Client: My target is a KTSC domain-containing protein from Pedobacter: MPSTAIAKIAYDKENEILMIEFQSGKIYYYMDVPEGVYLTLKTTRSKGGYFNKYIKGNYEFEELNLQ

My starting antibody Fv is: VH: EVQLVQSGAEVKKPGSSVKVSCKASGGSLNSYTISWVRQAPGQGLEWMGGILTRFDVTNYAQKFQGRVTITADESTSTAYMELSSLRSEDTAVYYCARYRVRPDDSGSWGQGTLVTVSS VL: NFMLTQPHSVSESPGKTVTISCTRSSGSIVDVYLYWYQQRPGSAPTTVIYRGTNRASGVPDRFSGSIDSSSNSASLTISGLKTEDEADYYCQSSGLTGLTSVFGGGTKLTVL

Predicted complex (target, then binder):
Amino acid sequence: MPSTAIAKIAYDKENEILMIEFQSGKIYYYMDVPEGVYLTLKTTRSKGGYFNKYIKGNYEFEELNLQ
Amino acid sequence: EVQLVQSGAEVKKPGSSVKVSCKASGGSLNSYTISWVRQAPGQGLEWMGGILTRFDVTNYAQKFQGRVTITADESTSTAYMELSSLRSEDTAVYYCARYRVRPDDSGSWGQGTLVTVSS
Amino acid sequence: NFMLTQPHSVSESPGKTVTISCTRSSGSIVDVYLYWYQQRPGSAPTTVIYRGTNRASGVPDRFSGSIDSSSNSASLTISGLKTEDEADYYCQSSGLTGLTSVFGGGTKLTVL
Repeated sequence: MPSTAIAKIAYDKENEILMIEFQSGKIYYYMDVPEGVYLTLKTTRSKGGYFNKYIKGNYEFEELNLQ
Repeated sequence: EVQLVQSGAEVKKPGSSVKVSCKASGGSLNSYTISWVRQAPGQGLEWMGGILTRFDVTNYAQKFQGRVTITADESTSTAYMELSSLRSEDTAVYYCARYRVRPDDSGSWGQGTLVTVSS
Repeated sequence: NFMLTQPHSVSESPGKTVTISCTRSSGSIVDVYLYWYQQRPGSAPTTVIYRGTNRASGVPDRFSGSIDSSSNSASLTISGLKTEDEADYYCQSSGLTGLTSVFGGGTKLTVL
């Protein structure tokens, strides 16, 4: 069952990498994400909704499993 | 223009561990990926693992999982690779390489560290 | 898991053109970053091509990289061959974070 509930976010401003850890434990790294997108995700009440609309499918990404 | 300077050659006995250092001279490890790659005599390049320093996230090639540990110390601009339970097959030159994940960085390589494992 | 297959050796005369292939066995070659490295005897590798087609700083224009999605392969082309180009050449597939990586087996280029 995929989970879109976000547990943690982090951002690397120099590389423009957005890290999202979901409640499932899966971690995704989204490339070339403008800082403004990160800041909006950080402050929005509906993080899952914002992610689905503005991030998912809009940036190249890599999933790194937690083992 | 940034130089990666690795620690000197080592001779080790089977069953022991080795820890190789990789210092970024005139630069920083912050916001870089540091990869470790080895090359046995007469063989090709083999990726061992890496660390994405900003997030302190590591990943290892399956062959080395459980025997390798990669760390970085940003205060000294130094990355480390430790390989345990050494065997003669681990005799190789060990390289570090540094690059950003941004598309404008082609990366740089250290000079290599020869580790010889012999009884 | 997948492999990157390179020819074991290639040779060509000075002034001519050689192409070294790098074929990915499974998964798409366009979903990763492709690098090419030159390694001369006794030396560390140096980057020639990064991200499939970009020449590293200081690399002559006669080196070029390309990607062919239909054959799932990358190519390093060296025109105007010089004897100094004689080296081993490796391709590398790198994940977008640089935390996953596979090297090809390497190709020995001889300039006769």

What does the site look like?

Consultant: It combines hydrophobic strand residues with several acidic side chains. I number each chain sequentially, marking the antibody's heavy and light chains H: and L: and leaving target residues bare. H:F55 lies against A10, Y11, D12, I17, M19 and Y29. H:R54 and H:R100 form salt bridges with E14, and H:R102 with E16. CDR-L3 covers the area around M31, E62 and L64. All structures and binding changes here are computed, and none is confirmed by measurement.

Client: Would the L:T100->Y variant outcompete the starting design?

Consultant: No, it is predicted to lose. This CDR-L3 threonine hydrogen-bonds to E62, whereas tyrosine finds no steady partner. Its hydroxyl probably sits too far from the backbone to do the same job.

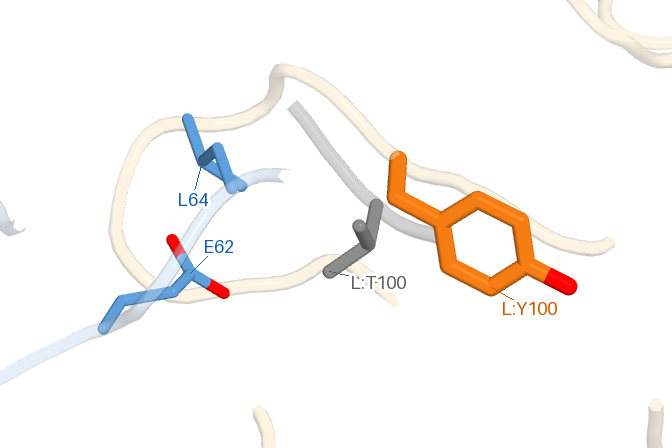
L:T100->Y, with the old side chain gray, the new one orange, and target residues E62 and L64 blue. Only one of the repeated predictions is pictured each time, with dashes for its possible hydrogen bonds; the text counts only contacts that most of the models share.

Client: Is H:R100->K harmful or helpful to the complex?

Consultant: Harmful, by prediction. Lysine keeps the charge in CDR-H3 but gives up the E14 salt bridge and only grazes N15. H:S31 also stops packing against E14, and H:R102 loses its N15 packing and E16 bridge, so the cost may be spread across neighbors.

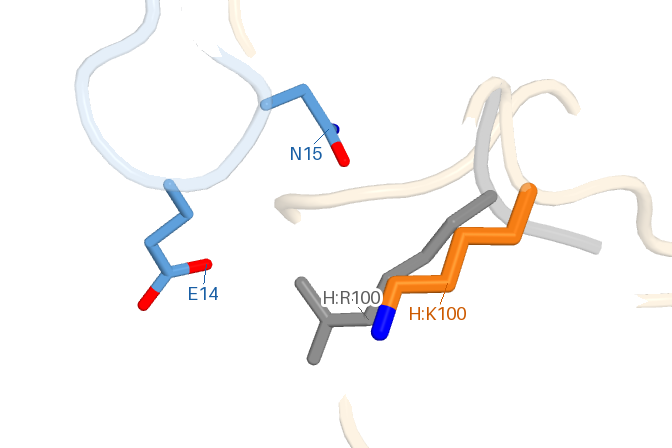
H:R100->K with target residues E14 and N15.

Client: Can I order H:F55->V without worrying about losing binding?

Consultant: No, predicted binding drops sharply. The CDR-H2 ring spans the patch around I17, M19 and Y29, and with valine the complex cannot be placed reliably. A small, branched side chain probably leaves too much of that surface uncovered.

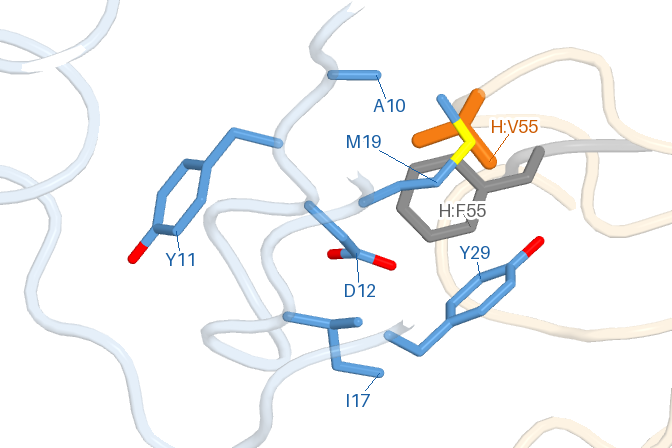
H:F55->V with target residues A10, Y11, D12, I17, M19 and Y29.

Client: What is your verdict on L:L99->W: a help, a hindrance, or neither?

Consultant: A major hindrance, as modelled. This CDR-L3 leucine rests against L64, while the tryptophan variant has no dependable binding arrangement. The indole may be too bulky.

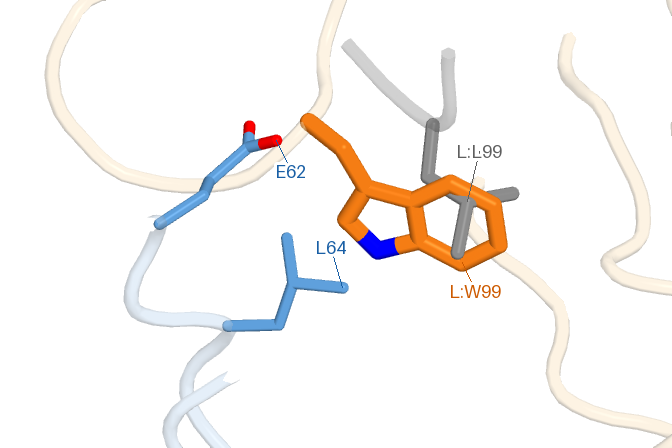
L:L99->W laid onto the earlier design's pose, with target residues E62 and L64.

Client: Would L:G95->L outcompete the incumbent?

Consultant: No, I expect it to lose. Leucine packs against E62, which the CDR-L3 glycine only brushes, but the hydrogen bond from L:T100 to E62 disappears. H:R102 also switches its salt bridge from E16 to D32. Greasy contact with a carboxylate may be a poor trade for a hydrogen bond.

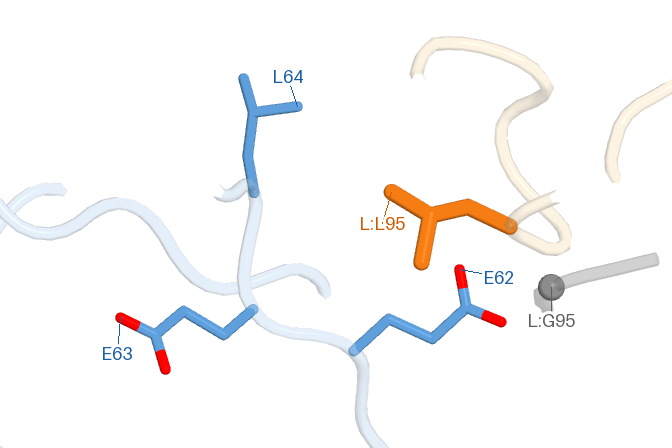
L:G95->L with target residues E62, E63 and L64.

Client: Does H:S31->N harm or help the complex?

Consultant: It is predicted to harm it. In CDR-H1, serine hydrogen-bonds to D12 and E14 and makes a backbone hydrogen bond with N15. Asparagine is also polar but may be too long for that niche; its own contacts are uncertain.

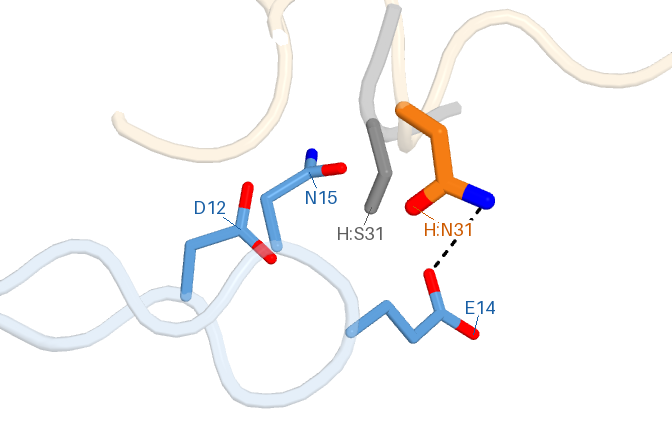
H:S31->N with target residues D12, E14 and N15.

Client: Can I order L:G98->N and keep my binding?

Consultant: No, binding is expected to drop. Neither residue holds a steady target contact, yet the antibody shifts, and L:T97 and L:T100 lose their side-chain hydrogen bonds to E62. Glycine may permit a CDR-L3 shape that aims those threonines.

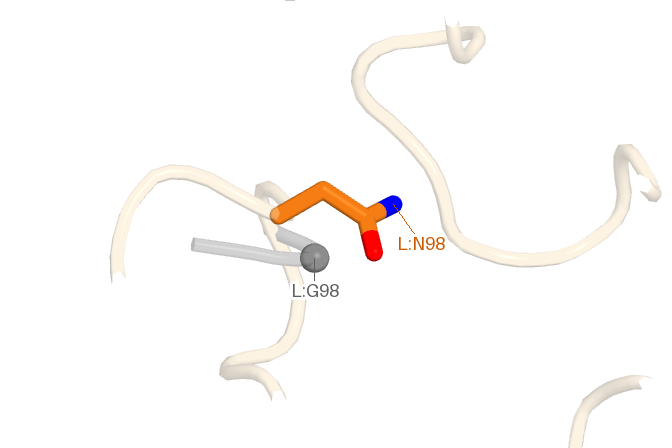
L:G98->N, with no target residue near enough to draw.

Client: Is L:L99->T a help, a hindrance, or neither?

Consultant: A large predicted hindrance. With threonine replacing the leucine against L64, no trustworthy pose emerges. Since tryptophan also fares badly, the position seems to need leucine's size and shape as well as its hydrophobicity.

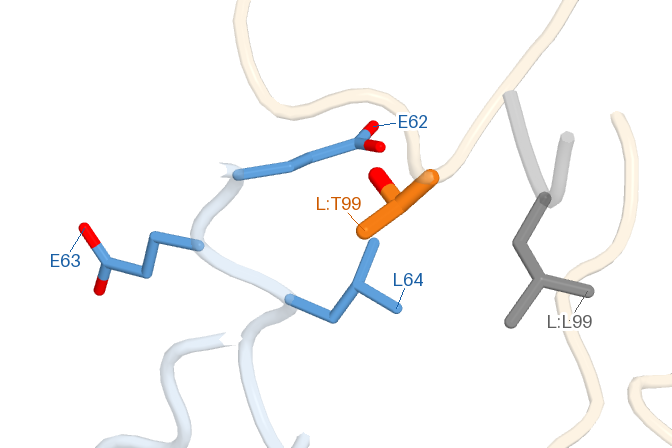
L:L99->T laid onto the earlier design's pose, with target residues E62, E63 and L64.

Client: Would the L:T97->W variant beat the incumbent to the target?

Consultant: No, the prediction has it losing. This CDR-L3 threonine nestles against Y29 and M31 and holds E62 through backbone and side-chain hydrogen bonds. Tryptophan's placement is unresolved, but it removes the hydroxyl and may crowd the loop.

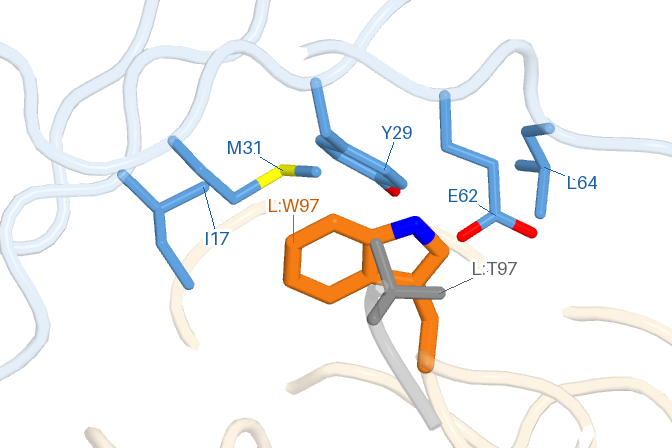
L:T97->W with target residues I17, Y29, M31, E62 and L64.

Client: Is H:F55->I harmful or helpful?

Consultant: Harmful in the prediction, though less so than valine. Again there is no reliable pose. Isoleucine is larger than valine, but the patch around I17, M19 and Y29 apparently prefers a broad, flat ring to either.

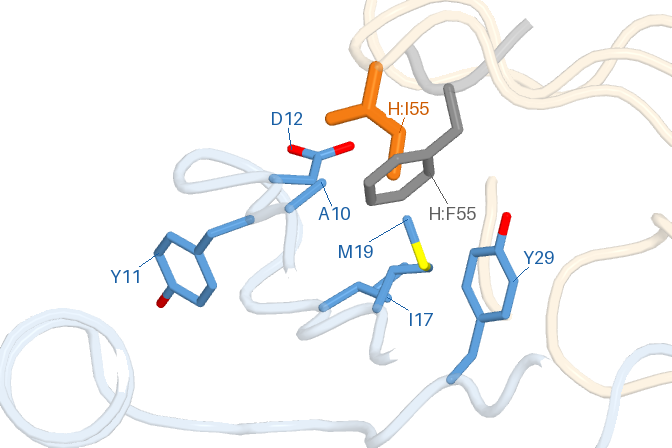
H:F55->I with target residues A10, Y11, D12, I17, M19 and Y29.

Client: Can I order H:R54->S without risking binding?

Consultant: Yes, predicted binding improves greatly, and this variant becomes the incumbent. The CDR-H2 arginine leans on D12 and bridges to E14; serine gives up the bridge, stays against D12 and hydrogen-bonds to it. H:R102 gains a backbone hydrogen bond with N15 and a salt bridge with D32, while H:S31 loses its hydrogen bond to E14. A short hydrogen-bond donor may let the loops seat better.

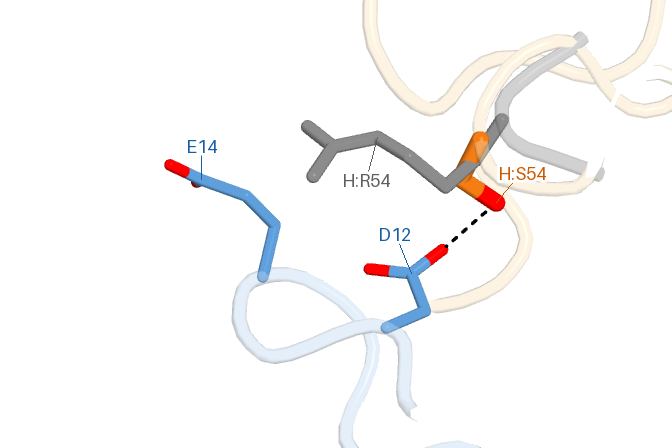
H:R54->S with target residues D12 and E14.

Client: Could you give me your verdict on L:T97->F?

Consultant: A hindrance, as computed. Phenylalanine reaches I17, Y29 and M31 but forfeits threonine's hold on E62. Taken with tryptophan, this suggests that aromatic bulk cannot replace those hydrogen bonds.

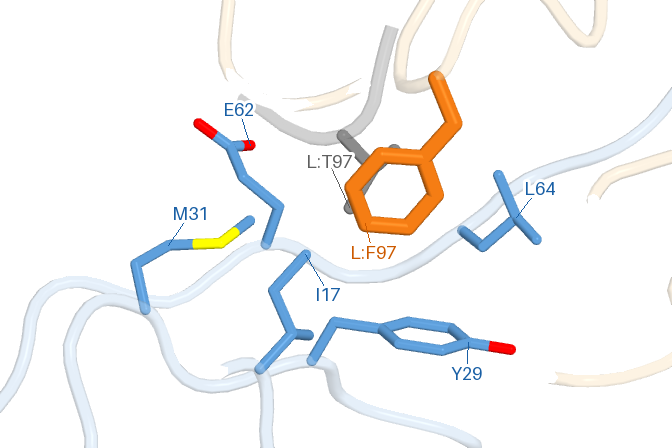
L:T97->F with target residues I17, Y29, M31, E62 and L64.

Client: Would H:S54->G outcompete the incumbent?

Consultant: No, it is expected to lose. Glycine has no hydroxyl to offer D12 and scarcely reaches it. Serine's advantage therefore seems to involve its hydrogen bond as well as its small size.

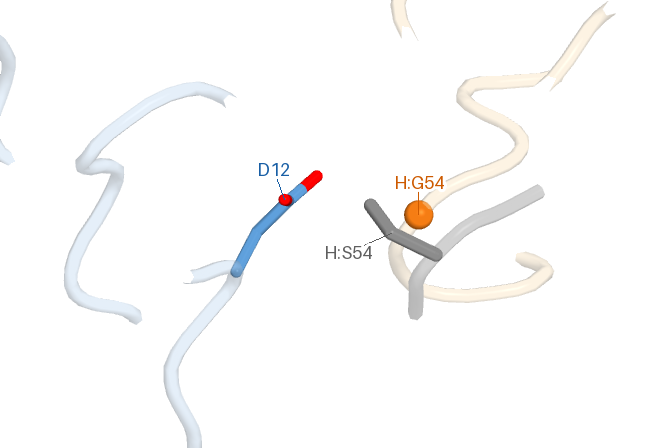
H:S54->G with target residue D12.

Client: Is the H:D104->R swap harmful or helpful?

Consultant: Helpful, by prediction, so it joins H:S54 in the incumbent. Neither residue at this CDR-H3 position contacts the target steadily. However, H:R102 trades its N15 packing and E16 bridge for packing against M31 and D32 and a salt bridge with E60. The benefit looks indirect: reversing the charge may reposition the loop or better suit this acidic surface.

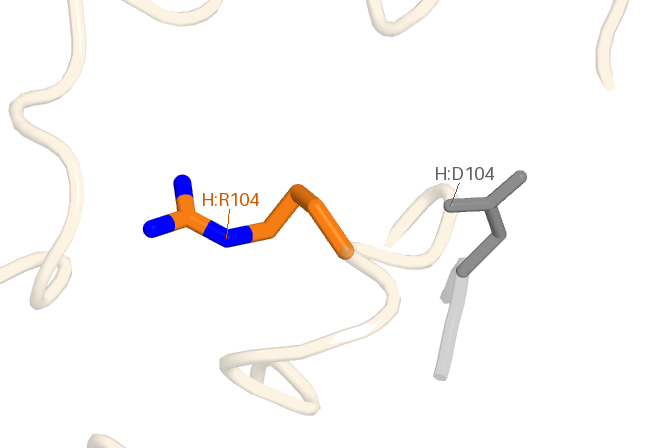
H:D104->R, with no target residue near enough to draw.

Client: Can I order H:I34->V without losing binding?

Consultant: Yes, predicted binding holds about steady, and the incumbent stays. Neither side chain at this CDR-H1 position has a lasting target contact, so trimming one carbon plausibly matters little.

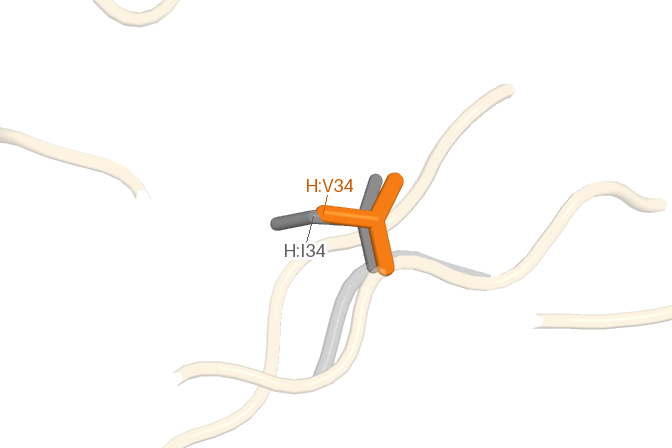
H:I34->V, with no target residue near enough to draw.

Client: And H:R100->K on the present incumbent: a help, a hindrance, or neither?

Consultant: Neither, really, as modelled, so arginine stays. It now only skims E14 and N15, while lysine hydrogen-bonds to N15. In the starting design this swap costs a salt bridge; here arginine has none to lose, which may explain the difference.

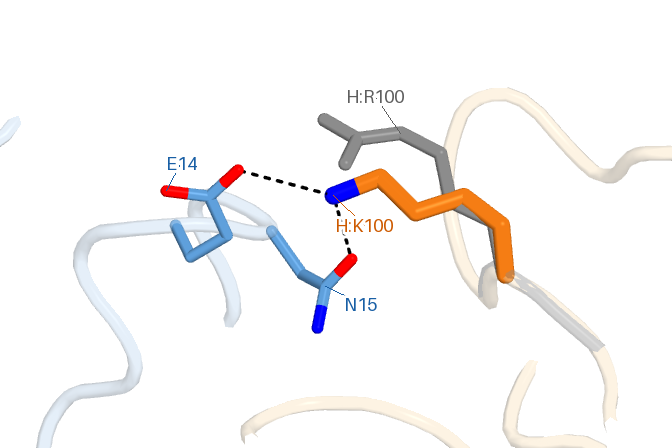
H:R100->K with target residues E14 and N15.

Client: Which design is best overall?

Consultant: The one carrying H:R54->S and H:D104->R. It is predicted to bind far better than the start, with a confidently modelled interface: VH: EVQLVQSGAEVKKPGSSVKVSCKASGGSLNSYTISWVRQAPGQGLEWMGGILTSFDVTNYAQKFQGRVTITADESTSTAYMELSSLRSEDTAVYYCARYRVRPRDSGSWGQGTLVTVSS VL: NFMLTQPHSVSESPGKTVTISCTRSSGSIVDVYLYWYQQRPGSAPTTVIYRGTNRASGVPDRFSGSIDSSSNSASLTISGLKTEDEADYYCQSSGLTGLTSVFGGGTKLTVL

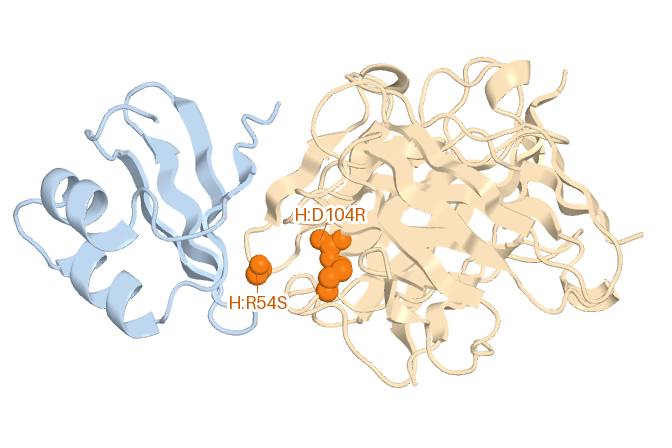
The whole final complex, with the target pale blue, the binder pale orange, and the changed side chains H:S54 and H:R104 as orange spheres.

Client: What does this target want from a binder?

Consultant: The predictions favor an aromatic ring at H:55 over the hydrophobic patch, a small hydroxyl at H:54 for D12, and serine at H:31 beside E14 and N15. In CDR-H3, H:V101 meets I17 and H:R102 pairs with D32 and E60, with arginine preferred to aspartate at nearby H:104. H:V57 and H:N59 rest on L66.

In CDR-L3, the favored arrangement has L:L96 against M31, E60 and F61, L:L99 against L64, and threonines at L:97 and L:100 bonding to E62. Avoid aromatics in place of those threonines, smaller branched residues at H:55, resizing L:L99, or replacing the glycines at L:95 and L:98, which seem to keep the hydrogen bonds to E62 aligned.